Interviewer: The target is a flowering-plant protein annotated as angiotensin-converting enzyme 2, possibly a single domain.

Its sequence: MCHKHQFPCLHCHPHDYIRMVQHMIENCLVFQMSKDECVEALAKHANIEPVITLTVWEELLKENKAFFQEYFQALSPRQSSVD

The starting 93-residue minibinder: MSEEERRRRAYEEALRLMERLAEMAERGASDEEIQRVFMEYLESGGKEKLLELMIKIIIEEEDEEFLEEFRRRGRNPIEALRLMIEAIARRRQ

In silico complex, binder last:
Amino acid sequence: MCHKHQFPCLHCHPHDYIRMVQHMIENCLVFQMSKDECVEALAKHANIEPVITLTVWEELLKENKAFFQEYFQALSPRQSSVD
Amino acid sequence: MSEEERRRRAYEEALRLMERLAEMAERGASDEEIQRVFMEYLESGGKEKLLELMIKIIIEEEDEEFLEEFRRRGRNPIEALRLMIEAIARRRQ
Repeated sequence: MCHKHQFPCLHCHPHDYIRMVQHMIENCLVFQMSKDECVEALAKHANIEPVITLTVWEELLKENKAFFQEYFQALSPRQSSVD
Repeated sequence: MSEEERRRRAYEEALRLMERLAEMAERGASDEEIQRVFMEYLESGGKEKLLELMIKIIIEEEDEEFLEEFRRRGRNPIEALRLMIEAIARRRQ
């Protein structure tokens, strides 16, 4: 298991693994990916379980609320203009 | 065309884009011009291609310099893009 794809292993290096996931999510945000796009892409390309991505995503959201609000506004130009 | 070949072409396309951005930065292009080229690529369907490229660089290379600077500066989108460009430039050495 630890040698599959030569990446930090959650079992062997949990702190480094979580830090890696955090950085990958941050890259997804720079690429203007939605949460669902990020979860799917990281599962497909980095073999990261969706539950891990979602957990780290929520931690990042709590730390960077203002940044995520700006990010989501840029990603979704139709900002509930229901008047 | 095989799925592996399609993914290799996507990887190479994303790499060429990042190399173009690195060349622009080296010639002194403004952050706004670099960001415009980057955003045009994202909107043309390049998001996943770029992510796959950066994942391979981060994971396979374990570039600690990139990771540490990204944690410090990467929440600013312009700085994050500059860090990605710098990482690509380092690998060309």

What is the site like?

Designer: It is mostly helical, with nonpolar target residues such as Met24, Phe31 and Leu42 among polar and charged ones. Every structure and outcome here is a model's prediction, plausible but unmeasured.

Interviewer: Are the binder swaps Lys47→Leu, Lys47's neighbour Leu50→Arg, and Leu67→Ser together a gain or a loss?

Designer: A predicted loss. Originally Lys47 hydrogen-bonds to the target's Gln32 backbone, Leu50 lies against its Phe31, and Leu67 meets its His23. The variant cannot be placed reliably, so blame is uncertain. The start remains our working design.

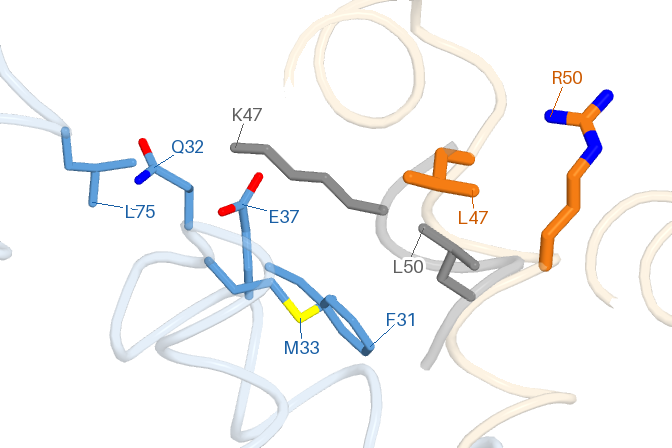
Lys47→Leu and Leu50→Arg on the earlier pose, with old side chains gray, new ones orange, and target residues including Phe31 and Gln32 blue. Only one of the repeated predictions is pictured each time, with dashes for its possible hydrogen bonds; the text counts only contacts that most of the models share.

Interviewer: Would Lys47→Thr, Glu64→Gln and Phe70→Ala bind better or worse?

Designer: Worse, by prediction, with no dependable pose. Glu64 has no steady contact, but threonine may fall short of the target's Gln32, and alanine removes a ring resting on its Glu26 and Val30.

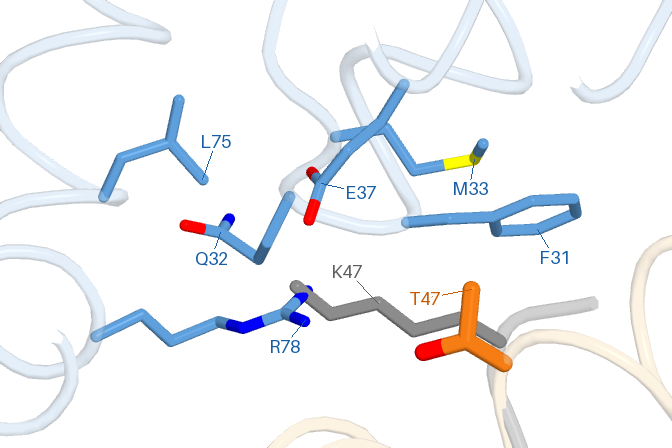
Lys47→Thr with target Phe31, Gln32, Met33 and Glu37.

Interviewer: Were the binder to carry Met39→Gln, how would it fare?

Designer: Likely better, the model says. On binder helix 2, methionine merely touches target Gln32, whereas glutamine hydrogen-bonds to it. An amide probably suits that polar partner, and the swap is kept.

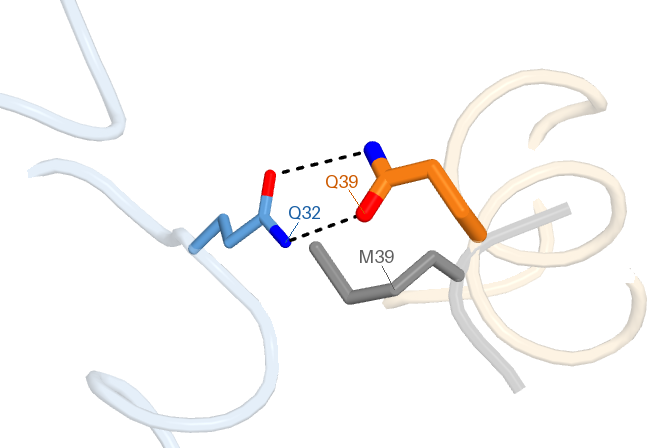
Met39→Gln with target Gln32.

Interviewer: Do Glu40→Arg, Ser44→Arg and Ile59→Gln make a stronger or weaker binder?

Designer: Stronger, as computed. Positions 40 and 44 have no steady target contact before or after, while position 59 keeps target Met24 and loses Phe7. Binder Met54 and Ile55 gain packing on target Asn27 and Leu42 respectively, though Arg75 loses its hydrogen bond to target Asn64. No single swap can take credit; all three are kept.

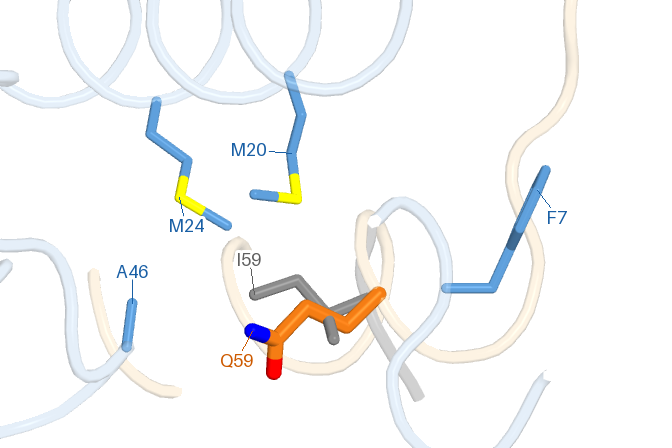
Ile59→Gln with target Phe7, Met20, Met24 and Ala46.

Interviewer: Is a round of Glu43→Arg, Ile58→Gln and Met84→Leu a gain or a loss?

Designer: A large predicted loss. Position 43 stays out of steady contact. Position 58 keeps target His23 but loses Met24, and position 84 keeps target Phe31 but loses Asn27 and Val30. Thinner packing is a plausible cause.

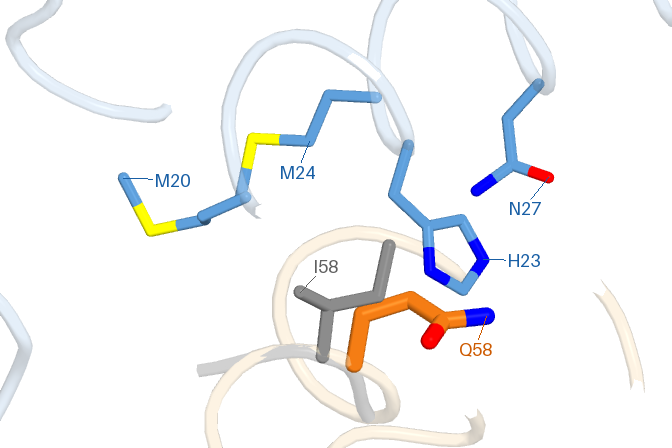
Ile58→Gln with target Met20, His23, Met24 and Asn27.

Interviewer: Would Lys47→Asp, Glu52→His and Met54→Val bind better or worse than the working design?

Designer: Far worse in the model, which cannot place the variant reliably. In the working design, Lys47 forms a salt bridge with target Glu37, which aspartate would probably repel. Glu52's contact with target His45, and Met54's with target Asn27 and Phe31, may suffer too.

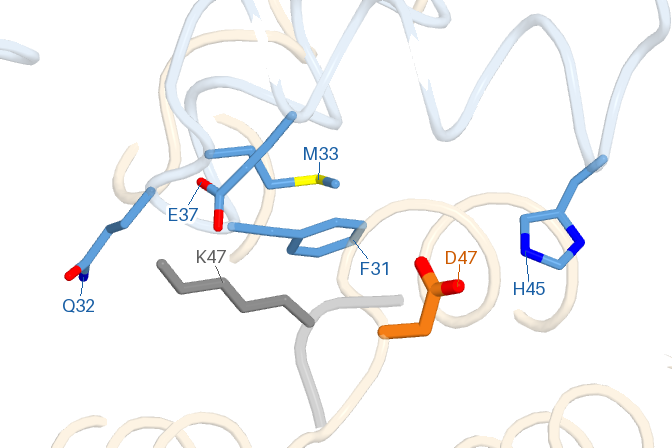
Lys47→Asp on the earlier pose, with target Gln32, Met33 and Glu37.

Interviewer: How would the binder fare with Arg7→Lys?

Designer: It is expected to be on par. Both side chains are positive, and neither steadily touches the target from helix 1. Arg7 stays.

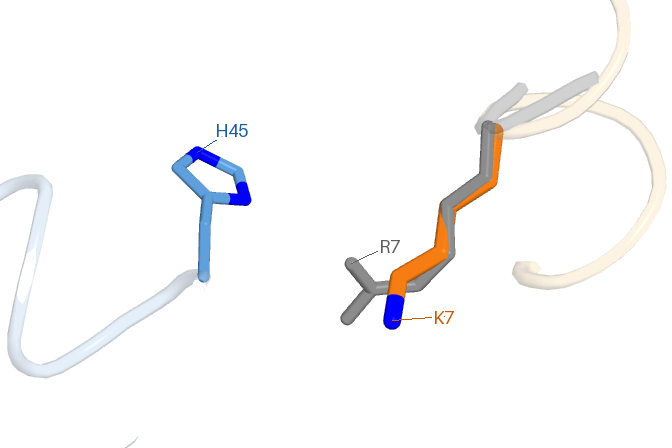
Arg7→Lys with target His45.

Interviewer: Is Glu43→Arg alone stronger or weaker?

Designer: Neither, by prediction, so it is dropped. Both residues lack steady target contacts. This suggests that the earlier loss involving this swap comes from position 58, 84 or both.

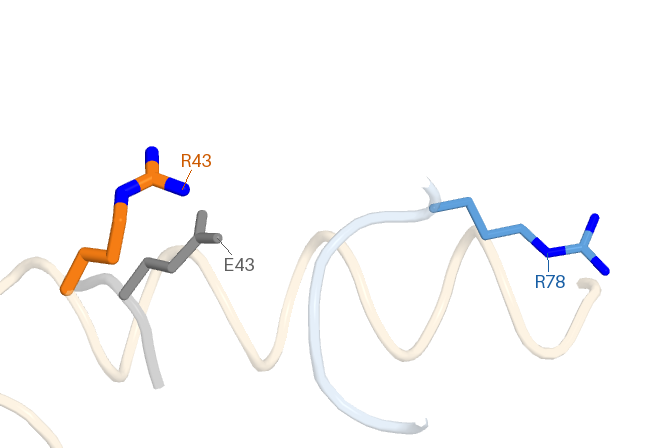
Glu43→Arg with target Arg78.

Interviewer: Is Lys47→Gly a gain or a loss?

Designer: A modelled loss. Glycine only grazes target Phe31 and Met33, giving up lysine's hydrogen bond and salt bridge. The binder shifts, and its Glu48 loses a salt bridge to target Lys44. The long, positive side chain seems to help hold helix 3 in place.

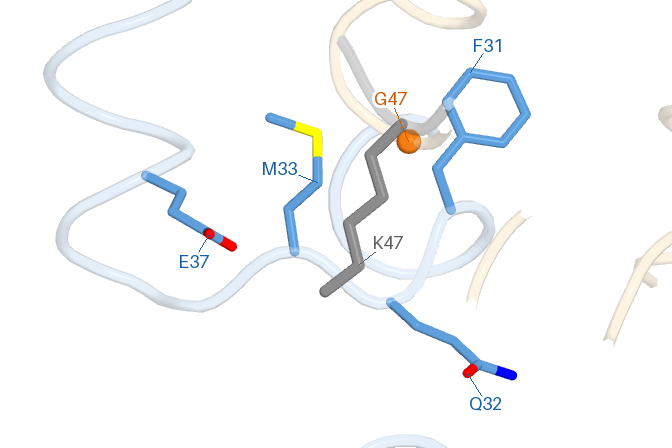
Lys47→Gly with target Phe31, Gln32, Met33 and Glu37.

Interviewer: Would Lys47→Tyr, Glu52→Leu and Leu67→Tyr bind better or worse?

Designer: Far worse, as predicted without a trustworthy pose. Tyrosine cannot replace lysine's charge beside target Glu37, and the other swaps alter residues touching target His45 and His23. Their effects cannot be separated.

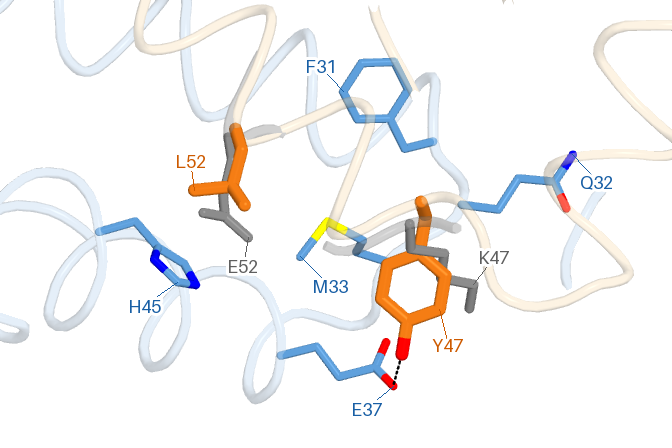
Lys47→Tyr and Glu52→Leu with target Gln32, Glu37 and His45.

Interviewer: Were the binder to carry Glu48→Asp, how would it fare?

Designer: Likely worse, says the model. Aspartate keeps the hydrogen bond and packing with target His45 but loses the salt bridge to target Lys44. The charge is unchanged, so being one carbon shorter probably matters.

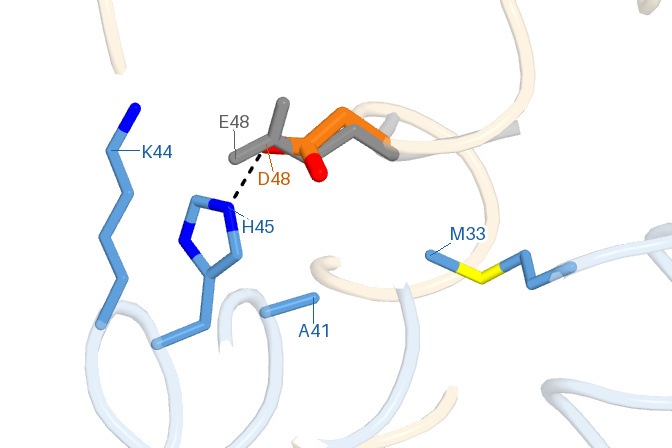
Glu48→Asp with target Lys44 and His45.

Interviewer: Is Glu43→Thr stronger or weaker?

Designer: About level in predicted binding. Threonine, like glutamate, makes no steady target contact, so charge here seems unimportant. The working design keeps Glu43.

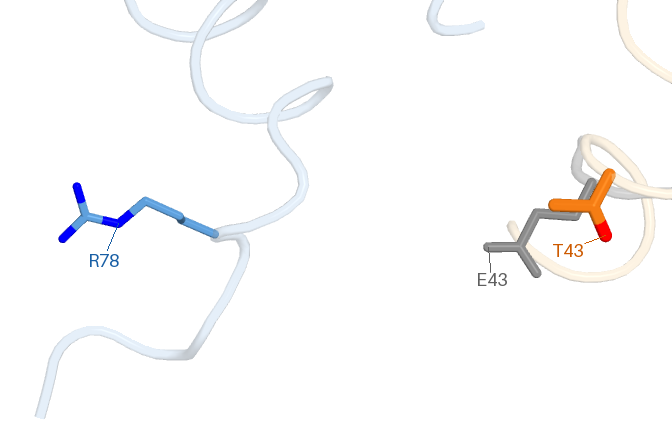
Glu43→Thr with target Arg78.

Interviewer: Are Leu51→Asp, Ile55→Val and Gly74→Phe a gain or a loss?

Designer: A large computed loss, with no reliable placement. Leu51 sits among target Cys28, Phe31, Met33, Ala41 and Leu42, where burying a charge is probably costly. Valine also shortens a side chain touching target Met24 and Leu42, and phenylalanine adds bulk where glycine just brushes target Phe67. Any could contribute.

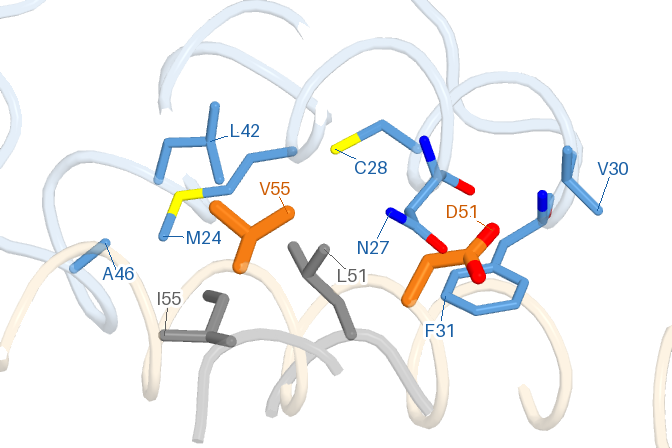
Leu51→Asp and Ile55→Val on the earlier pose, with target Met24, Cys28, Phe31 and Leu42.

Interviewer: Would Ile58→Leu bind better or worse?

Designer: Worse, in the prediction. Both isomers touch target His23 and Met24, so their own contacts don't explain it. Binder Phe66 and Leu67 lose target His23, and Phe70 loses target Glu26, hinting that the different branching disturbs neighbouring packing.

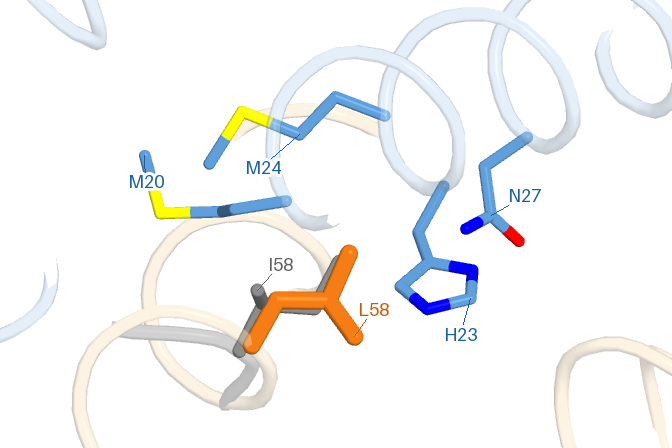
Ile58→Leu with target His23 and Met24.

Interviewer: How would Met54→Tyr fare against the working design?

Designer: It is expected to fare worse. Tyrosine keeps methionine's packing on target Asn27 and Phe31, adds His23 and Met24, and hydrogen-bonds to His23 and Asn27. But binder Ile55 loses target Leu42, while Ile58 and Gln59 lose target Met24. The ring seems to gain contacts at its neighbours' expense.

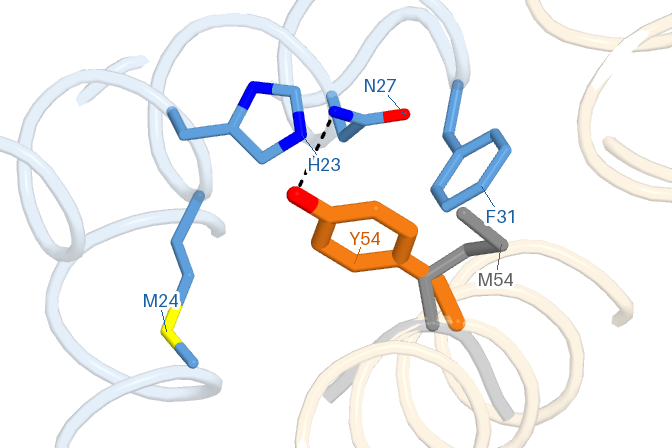
Met54→Tyr with target His23, Met24, Asn27 and Phe31.

Interviewer: Is Pro77→Ala stronger or weaker?

Designer: Stronger, as modelled, and it is kept. On binder helix 5, proline rests on target Ala74, whereas alanine only skims target Val30. The binder shifts: Arg71 gains a hydrogen bond to target Gln22 and contact with His23, Leu51 trades target Phe31 for Asn27, and Phe38 and Lys47 lose some packing. The benefit may come from this repositioning.

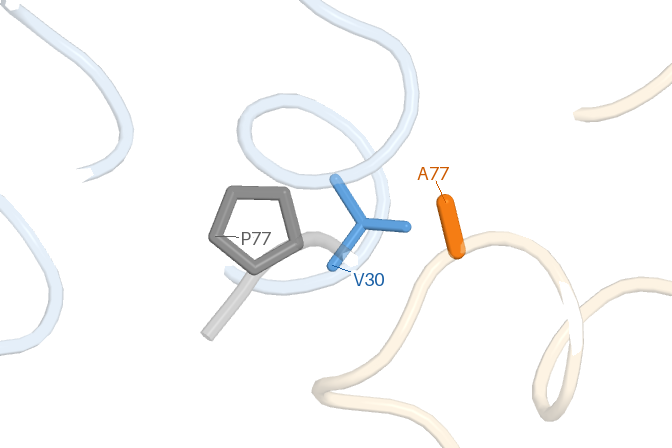
Pro77→Ala with target Val30, the old binder laid onto the new pose.

Interviewer: Is Ile55→Met a gain or a loss?

Designer: A large predicted loss. Isoleucine nestles among target Met24, Leu42, His45 and Ala46, while the methionine variant has no convincing pose. Both are nonpolar, so the compact, branched shape probably matters.

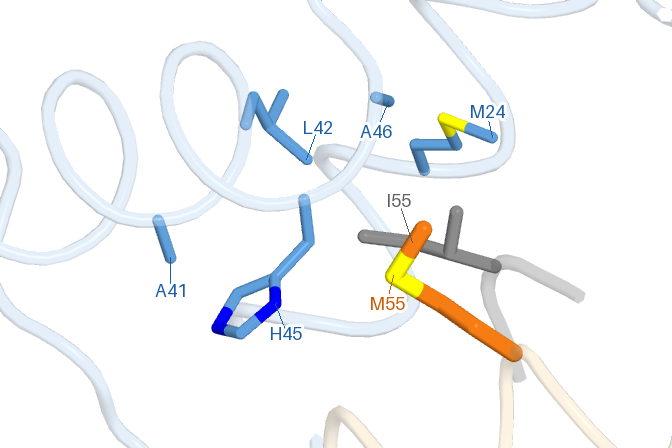
Ile55→Met with target Met24, Leu42, His45 and Ala46.

Interviewer: Which design comes out best?

Designer: The one carrying Met39→Gln, Glu40→Arg, Ser44→Arg, Ile59→Gln and Pro77→Ala. It is predicted to bind far better than the start, with a confidently modelled interface.

Its sequence: MSEEERRRRAYEEALRLMERLAEMAERGASDEEIQRVFQRYLERGGKEKLLELMIKIIQEEEDEEFLEEFRRRGRNAIEALRLMIEAIARRRQ

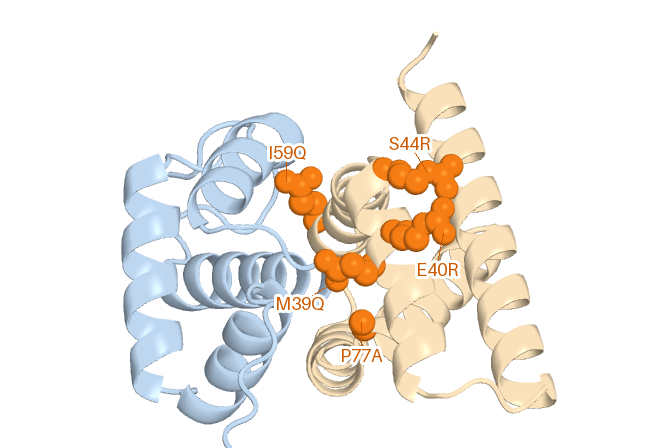
The final complex, with the target pale blue, the binder pale orange, and side chains changed from the start as orange spheres.

Interviewer: What does this target want from a binder?

Designer: The predictions favor a closely fitted nonpolar face on binder helix 3. Leu50, Leu51, Met54, Ile55 and Ile58 cover the target's surface around Met24, Phe31 and Leu42. Beside them, long charged side chains are favored, with Lys47 reaching target Glu37 and Glu48 reaching target Lys44 and His45. On helix 4, Arg71 and Arg75 both pair with target Glu26.

At the binder's edges, the model prefers alanine at 77 and glutamine at 39, although that glutamine's hydrogen bond is absent from the final pose. Positions 7 and 43 tolerate the swaps tried. The predictions argue against removing Lys47, shortening Glu48, putting a bulky tyrosine at 54, or assuming that similar nonpolar residues can replace the isoleucines at 55 and 58.